A histidine on one of the target's helices lies at the heart of this site, beside an exposed strand edge. The target is a CAP domain-containing protein from Corynebacterium, possibly a single domain of it, and the binder is a 63-residue minibinder.

Target sequence: MNLPVPSANLPIAPAAAAKPVAPASSRVQNIINYTNDYRKAHGLRPVRANGALNALAQDWANQLVRADKLSHRPQHWNHYPANIPVGGENVLQAWSDYSDALLVKLWYESPGHRKIMLDPRAKTIGVGVAINAEGKLYAVQNYGR

Starting binder: MADDDDFEWFVERFEDGDTVTYRVRLIDANGDRILIEAQYPDEDGDDDDDYFPLEARRRRPRQ

Backbone model:
Amino acid sequence: MNLPVPSANLPIAPAAAAKPVAPASSRVQNIINYTNDYRKAHGLRPVRANGALNALAQDWANQLVRADKLSHRPQHWNHYPANIPVGGENVLQAWSDYSDALLVKLWYESPGHRKIMLDPRAKTIGVGVAINAEGKLYAVQNYGR
Amino acid sequence: MADDDDFEWFVERFEDGDTVTYRVRLIDANGDRILIEAQYPDEDGDDDDDYFPLEARRRRPRQ
């Protein structure tokens, strides 16, 4: 079975992990946009959303909600498409009433996370967001180079 | 929550082979915990490390 690659720009086809295919929620798109605002302010080209990376990030965010514990996807680089060099993974556990701007600002103000966000080699990004019933929010960025 | 100068920062950085893991634990002004982590390839041939340690500020965490 191939990766559920979105043909014709519809990231839907993916079957199994497609119980609720979370369409790019407004939060996911906002996080990408705010990330690119920081990159633009530093004279960098924007990163582009990549369907496989979005699916990877959203799948991990969903698993984090179920685990109720923040961690990186184990060996996350092994899950990247073979043609996308790994840029890194940022993950975050916060609260659903934090704005998307604040979520990205928390990564940006952390030097180790900022390093991945502002890497000039980064070309693509995937983002996933999941929230549990208590309002605990998990967000994931997967960068490709 | 209006007062974000009450955030407390705890920072850890780990190298493991050719991978770096960078963890930050924050306490917001309500005492609620925020966790953020990064994991990326270790490309330290130039020792370009932008890590800046932050000291924890005294704040009563919610528990």
């Amino acid at each position: 079975m191939n990766l559920p690659v979105p043909s014709a720009n519809l990231p839907i086809a993916p079957a199994a992990a497609a119980k609720p295919v979370a369409p790019a929620s407004s939060r996911v798109q906002n996080i990408i946009n705010y990330t690119n605002d920081y990159r633009k302010a530093h004279g960098l080209r924007p990163v582009r959303a990549n369907g496989a990376l979005n699916a990877l990030a959203q799948d991990w965010a969903n698993q984090l909600v179920r685990a109720d514990k923040l961690s990186h996807r184990p060996q996350h680089w092994n899950h990247y498409p073979a043609n996308i060099p790994v840029g890194g993974e940022n993950v975050l556990q916060a609260w659903s009433d934090y704005s998307d701007a604040l979520l990205v600002k928390l990564w940006y103000e952390s030097p180790g996370h900022r390093k991945i966000m502002l890497d000039p080699r980064a070309k693509t990004i995937g983002v996933g967001v999941a929230i549990n019933a208590e309002g605990k929010l998990y967000a994931v960025q997967n960068y490709g180079r | 929550m209006a007062d974000d100068d009450d955030f407390e920062w705890f920072v850890e950085r780990f190298e493991d082979g050719d991978t770096v893991t960078y963890r930050v634990r924050l306490i917001d002004a309500n005492g609620d915990r925020i966790l953020i982590e990064a994991q990326y390839p270790d490309e330290d041939g130039d020792d370009d490390d932008d890590y800046f340690p932050l000291e924890a500020r005294r704040r009563r965490p919610r528990q």

That histidine is the target's His113. The binder's third strand runs past it, pairing its backbone with the target's Glu89, Val91 and Gln93. Every structure and effect described here comes from comparing computed models, and none from measurement. Each mutant is made from the best binder so far, the incumbent, and judged against it.

What happens with valine in place of Ala38 and alanine in place of Asp50?

Prediction: Binding is reduced, and the model cannot place the binder with confidence. Ala38, on the third strand, rests against the target's His113 while its backbone hydrogen-bonds to His72 and His113. A branched side chain may crowd so close an approach. Asp50, in a loop, has no lasting contact, though its change cannot be ruled out.

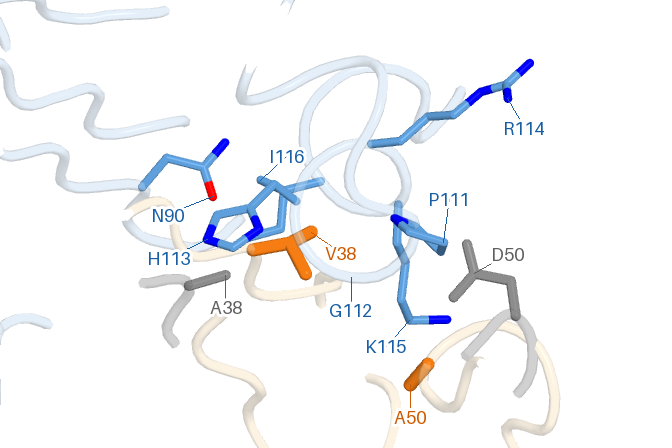
Valine in place of Ala38 and alanine in place of Asp50, laid onto the earlier pose near the target's His113, with old side chains gray, new ones orange and target residues blue. Throughout, dashed lines are the polar contacts of just the one model drawn; the text goes by what most predictions agree on, which may be fewer bonds.

What about serine in place of Tyr22 and glutamate in place of Tyr51?

Prediction: Binding is essentially unchanged, and the incumbent stays. Tyr22, on the second strand, lies against the target's Gly112 and His113, which serine only grazes. Loop position 51 stays off the target, while the binder's Asp4 picks up a contact with the target's Lys105. The ring at 22 appears dispensable.

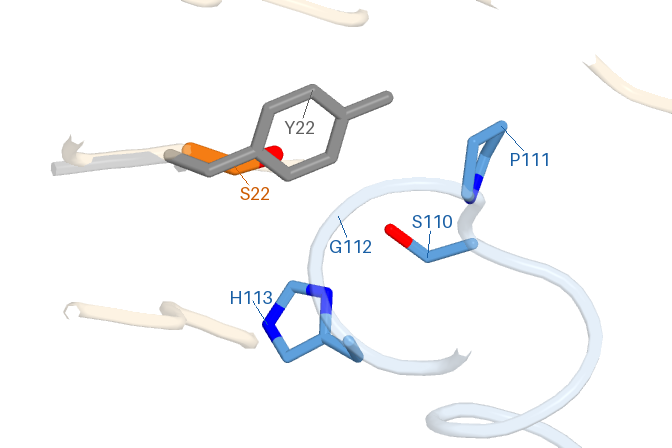
Serine in place of Tyr22, with the target's Ser110, Gly112 and His113.

How does the binder fare with valine in place of Leu26 and tyrosine in place of Ile36?

Prediction: This mutant is less likely to bind, by the model, and finds no reliable pose. Ile36 nestles among the target's Leu92, Trp107 and His113, where a large, rigid ring with a hydroxyl may not fit. Leu26, on the second strand, only brushes the target's Leu106, making it the less obvious cause.

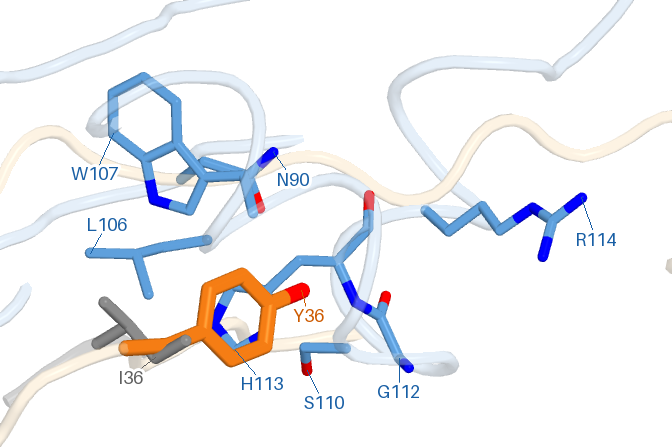
Tyrosine in place of Ile36, laid onto the earlier pose beside the target's Leu106, Trp107 and His113.

What follows from glutamine in place of Ala38 and glutamate in place of Pro41?

Prediction: The pair is predicted to diminish binding, leaving the placement uncertain. Glutamine needs far more room than alanine has against the target's His113. Pro41, further along the same strand, skims the target's Val86 and Gly87, and a charge there could also contribute.

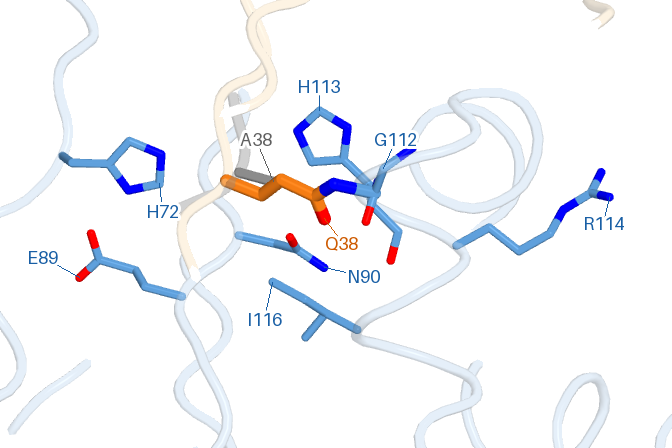
Glutamine in place of Ala38, with the target's His72, Asn90 and His113.

What is the effect of lysine in place of Ile34 and leucine in place of Ala38?

Prediction: The result is a poorer predicted binder with no settled pose. Ile34 sits against the target's Ala94 and Tyr98, a largely nonpolar surface that offers little to a charge. Leucine again adds bulk at 38, so either change could be responsible.

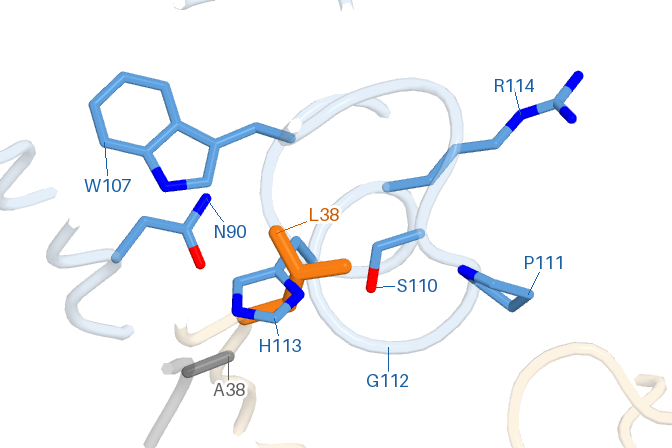
Leucine in place of Ala38, laid onto the earlier pose near the target's Asn90, Gly112 and His113.

What do aspartate in place of Ile36 and tryptophan in place of Tyr40 do?

Prediction: Binding is reduced, and no convincing complex forms. Aspartate would bring a charge against the target's Leu92 and Trp107, probably shedding water with little in return. Tyr40 lies on the target's Lys115 and Ile116, and the effect of a larger ring there cannot be separated out.

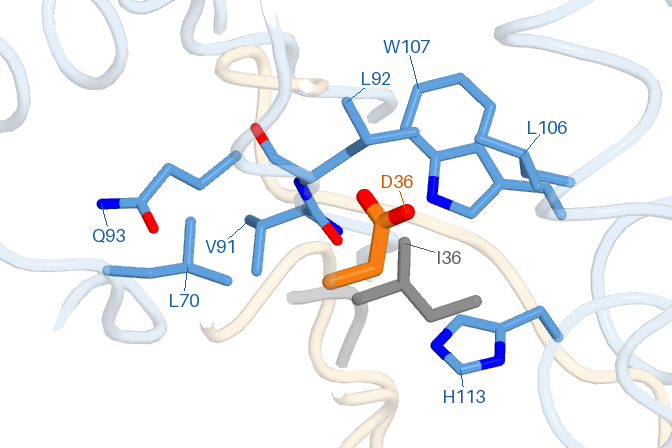
Aspartate in place of Ile36, laid onto the earlier pose among the target's Leu92, Trp107 and His113.

How about tyrosine in place of Phe7 and leucine in place of Asp50?

Prediction: By the model, binding becomes less likely and the pose uncertain. Phe7, in a loop, leans on the target's Leu106, and tyrosine adds only a hydroxyl. Asp50 has no steady partner on the target. These contacts do not readily explain the loss.

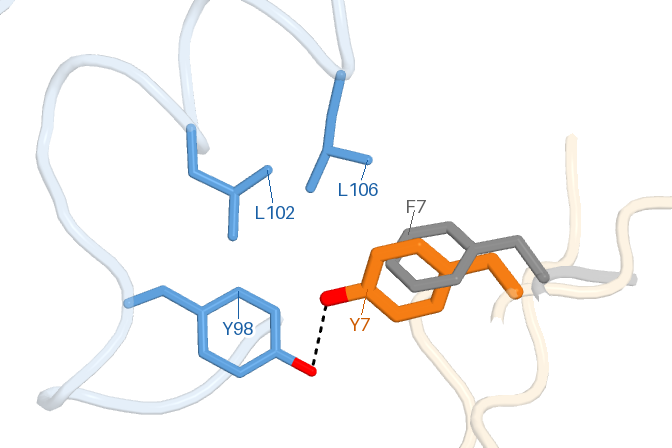
Tyrosine in place of Phe7, with the target's Tyr98, Leu102 and Leu106.

What comes of proline in place of Glu37 and leucine in place of Ala38?

Prediction: These changes are predicted to diminish binding, and the binder has no dependable position. Glu37 lies against the target's Leu70, His72 and Val91, and its backbone hydrogen-bonds to Val91 and His113. Proline lacks the amide hydrogen used in strand pairing. Every larger residue at 38 has also accompanied a loss, though always alongside another change.

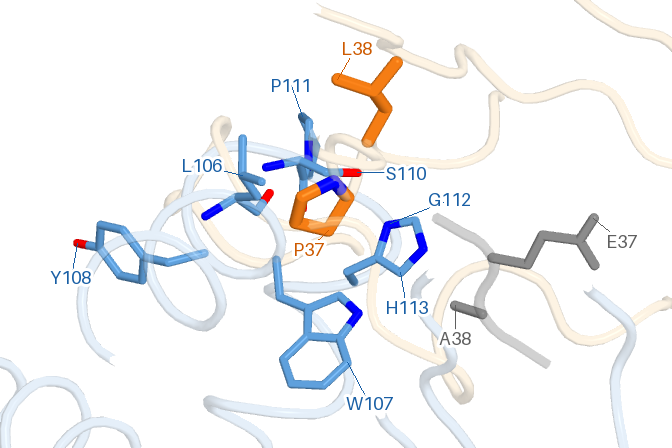
Proline in place of Glu37 and leucine in place of Ala38, laid onto the earlier pose near the target's Trp107 and His113.

What happens with serine in place of Tyr22 and arginine in place of Glu37?

Prediction: This is a poorer predicted binder, without a trustworthy pose. Serine at 22 was tolerated earlier, which points toward the arginine. It replaces a negative side chain with a longer, positive one beside the target's His72 and Val91, and either size or charge could be the trouble.

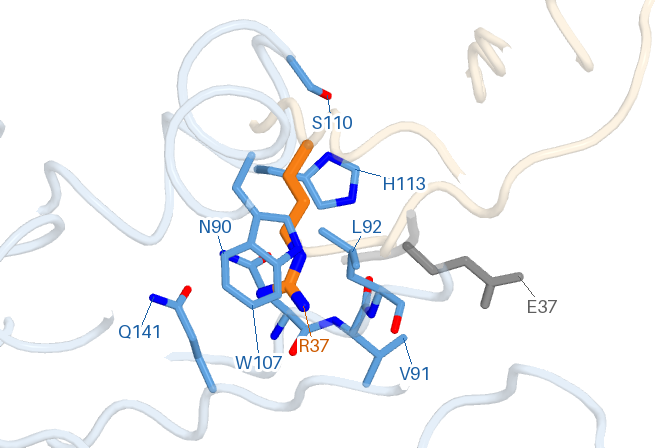
Arginine in place of Glu37, laid onto the earlier pose near the target's Val91, Leu92 and His113.

What about arginine in place of Asp32 and leucine in place of Arg58?

Prediction: Binding is improved, and this mutant becomes the incumbent. Position 32, on the third strand, keeps its contact with the target's Trp95, and arginine adds a salt bridge to Asp97. Turning like charges into opposite ones is the plausible source of the gain, since position 58, in the binder's helix, stays clear of the target. Nearby, the binder's Asp28 settles against the target's Tyr98, while its Leu35 loses its packing against the target's Gln93.

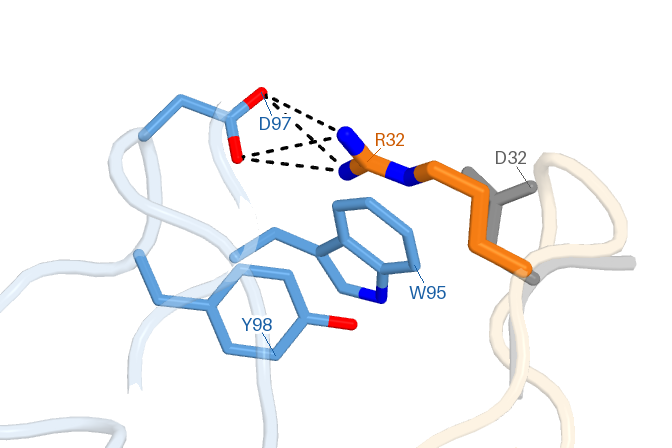
Arginine in place of Asp32, with the target's Trp95, Asp97 and Tyr98.

How does the binder respond to leucine in place of Tyr22 and leucine in place of Asp28?

Prediction: Binding is about the same, so neither change is kept. Leu22 still covers the target's Gly112 and His113, but position 28, on the second strand, gives up its hydrogen bond to Tyr98 and hardly reaches that ring. The pose shifts, bringing the binder's Trp9, Ile34 and Ile36 against the target's Pro111, Leu106 and Ser110, respectively, which may offset the loss.

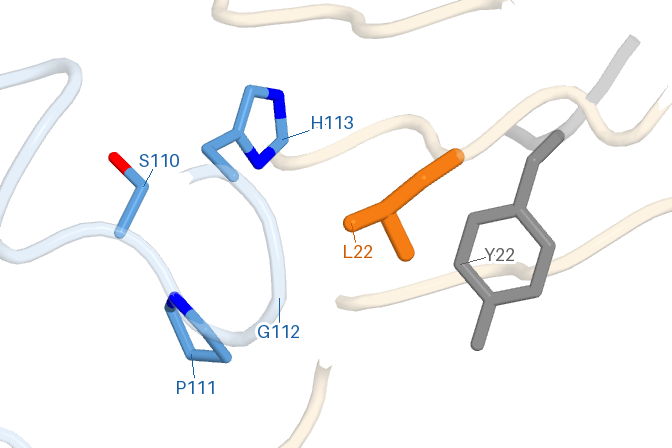
Leucine in place of Tyr22, with the target's Pro111, Gly112 and His113.

What follows from lysine in place of Glu37 and isoleucine in place of Phe52?

Prediction: The mutant is less likely to bind, by the model. Lysine preserves glutamate's contacts and even adds a hydrogen bond to the backbone of the target's Leu70, while loop position 52 makes no steady contact before or after. The contacts therefore do not account for the drop. Taken with the arginine mutant, it suggests that positive charge is unwelcome at 37.

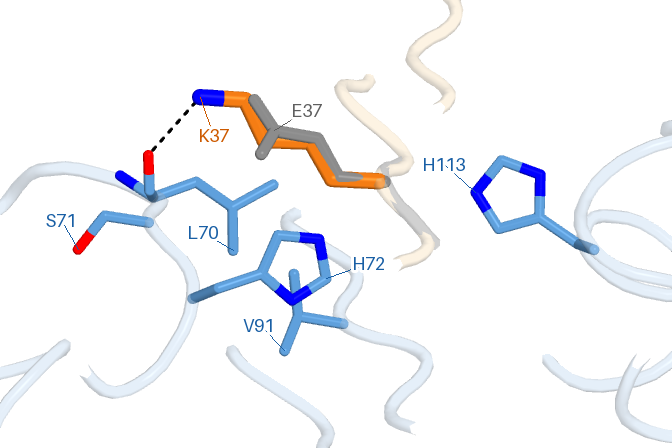
Lysine in place of Glu37, with the target's Leu70, His72 and Val91.

What is the effect of leucine in place of Thr21 and isoleucine in place of Gln39?

Prediction: Binding is reduced. Gln39 lies against the target's His72 and His76 and hydrogen-bonds to the latter. Isoleucine keeps the backbone pairing with the target's Glu89 and packs against Glu89 and His72, but loses His76 altogether. Position 21, on the second strand, only grazes His72 either way. The fit of isoleucine at 39 is the likelier cause, though it is not tested alone.

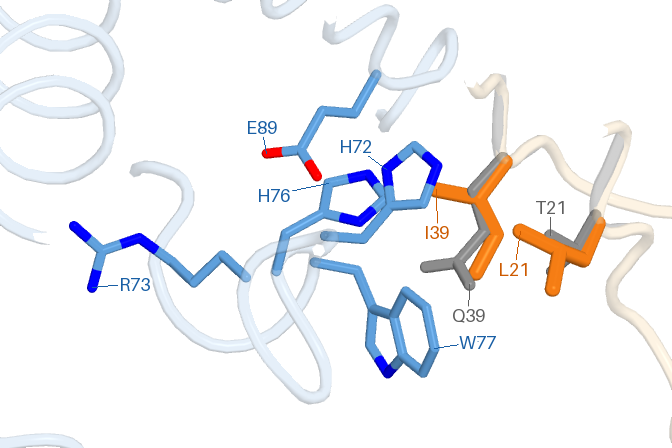
Isoleucine in place of Gln39 and leucine in place of Thr21, with the target's His72, His76 and Glu89.

What do phenylalanine in place of Pro41 and arginine in place of Pro61 do?

Prediction: Together they are predicted to boost binding, and both pass into the new incumbent. Where proline skimmed the target's Val86 and Gly87, phenylalanine reaches Trp77, and this meeting of aromatic rings probably helps. Position 61, in the binder's helix, has no steady contact. Elsewhere, the binder's Val11 and Tyr22 meet the target's Pro111, Tyr22 leaves His113, and the binder's Ile36 touches the target's Ser110.

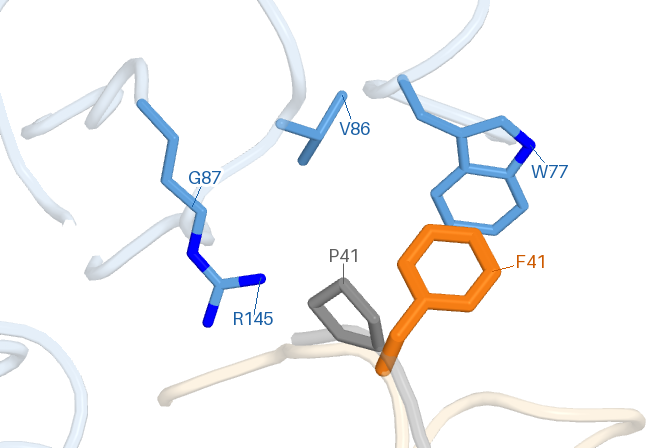
Phenylalanine in place of Pro41, with the target's Trp77, Val86 and Gly87.

How about arginine in place of Glu15 and methionine in place of Ile36?

Prediction: This is a better predicted binder, and it takes over as the incumbent. Methionine retains the target's Leu92, Leu106 and His113 and trades Ser110 for Trp107. Nonpolar and flexible, it may adapt to this hollow as tyrosine and aspartate apparently cannot. The pose shifts, so that the binder's Gln39 regains a backbone hydrogen bond to the target's His72 and the Pro111 contacts lapse. Position 15, on the first strand, stays off the target, but a contribution from it is not excluded.

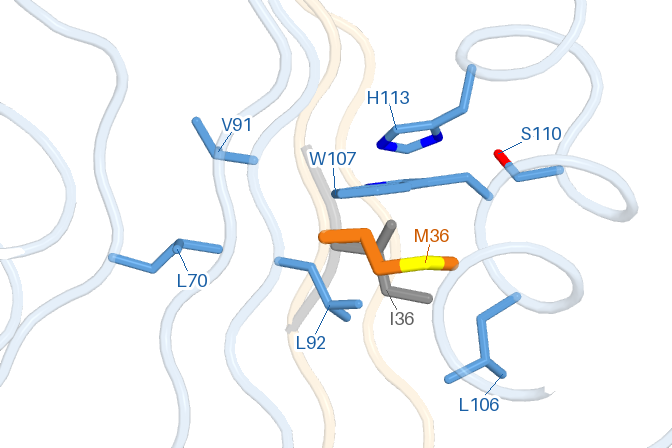
Methionine in place of Ile36, with the target's Leu92, Leu106, Trp107 and His113.

What comes of valine in place of Ile27 and valine in place of Ile34?

Prediction: Binding is effectively unchanged, and the incumbent remains. The shorter Val34 still meets the target's Tyr98 but no longer reaches Leu106. Position 27, on the second strand, has no lasting contact in either form. A somewhat smaller nonpolar residue seems sufficient at 34.

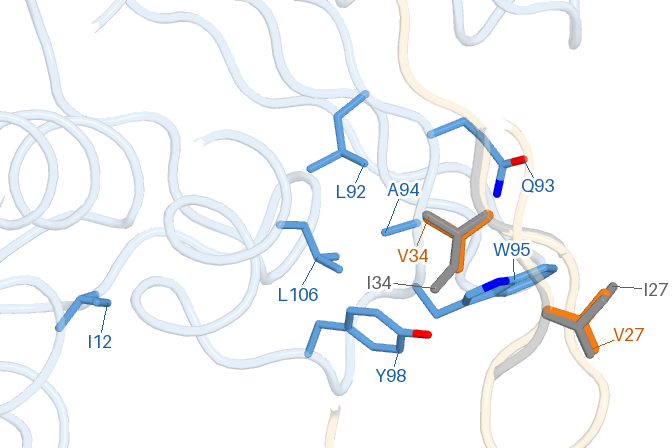
Valine in place of Ile34 and valine in place of Ile27, with the target's Tyr98 and Leu106.

What happens with isoleucine in place of Asp28 and alanine in place of Leu35?

Prediction: The mutant is far less likely to bind, by the model, and has no credible pose. Asp28 hydrogen-bonds to the target's Tyr98, but leucine there gave up that bond at no evident cost. Suspicion therefore falls more on Leu35, which covers the target's Leu70 while pairing its backbone with Gln93. Alanine strips away most of that side chain and is less suited to a strand.

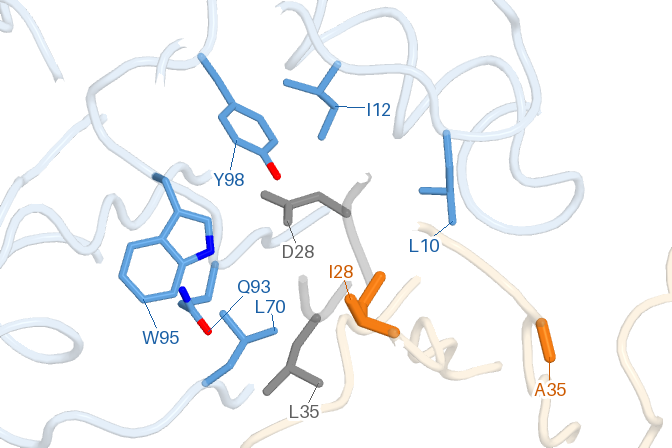
Alanine in place of Leu35 and isoleucine in place of Asp28, laid onto the earlier pose near the target's Leu70, Gln93 and Tyr98.

What about serine in place of Leu26 and leucine in place of Gln39?

Prediction: Binding stays about level, and the changes are not adopted. Serine gives up a glancing contact with the target's Leu106. Leu39 loses the target's His76 but reaches Trp77 and keeps its backbone bonds to His72 and Glu89. The binder's Phe41 gains the target's Val86, while its Ile34 loses Leu106. The His76 bond thus looks replaceable, and the earlier isoleucine may have suffered from its branching near the backbone or from missing Trp77.

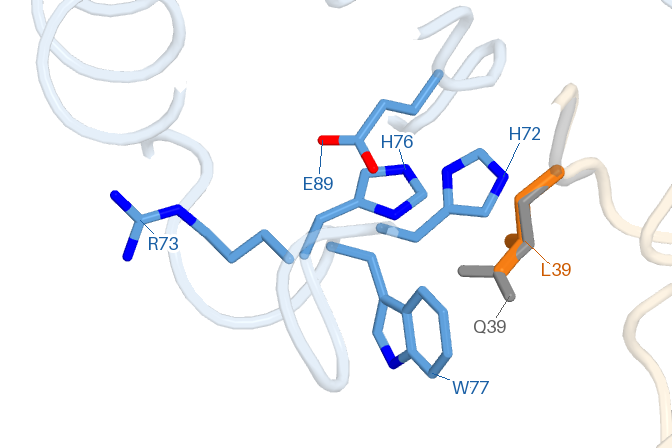
Leucine in place of Gln39, with the target's His72, His76, Trp77 and Glu89.

The best design overall carries Arg15, Arg32, Met36, Phe41, Leu58 and Arg61. It is a far better predicted binder than the start, with a confidently modelled interface.

Final binder: MADDDDFEWFVERFRDGDTVTYRVRLIDANGRRILMEAQYFDEDGDDDDDYFPLEARLRRRRQ

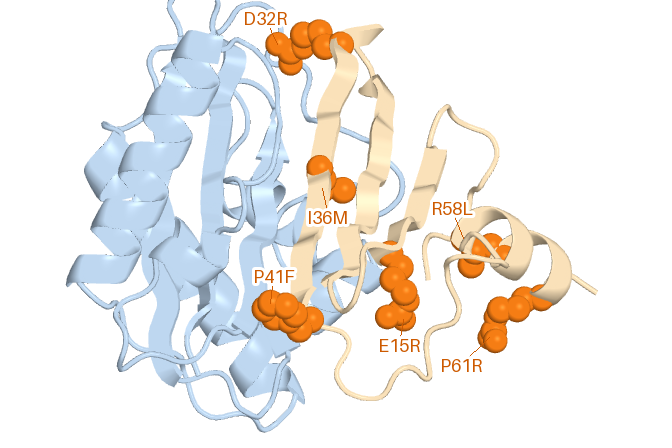
The whole final complex, with the target pale blue, the binder pale orange and side chains that differ from the start as orange spheres.

The predictions favor a binder whose strand pairs with the target's Glu89, Val91 and Gln93 and holds its backbone close to His72 and His113. Along that strand they favor a nonpolar residue at 34, leucine at 35, a flexible nonpolar side chain such as methionine at 36, glutamate at 37 and little alanine at 38. Glutamine or leucine serves at 39. Toward the ends, they favor arginine at 32 for the target's Asp97 and an aromatic ring at 41 for its Trp77. The binder's Tyr40 on the target's Lys115 and Ile116, and its Glu43 paired with the target's Arg121 and Arg145, persist from start to finish, while position 22 is forgiving.

Since every change came with a partner, the cautions are inferences. The predictions argue against bulk at 38, proline or positive charge at 37, aspartate or tyrosine at 36, isoleucine at 39 and trimming the side chain at 35.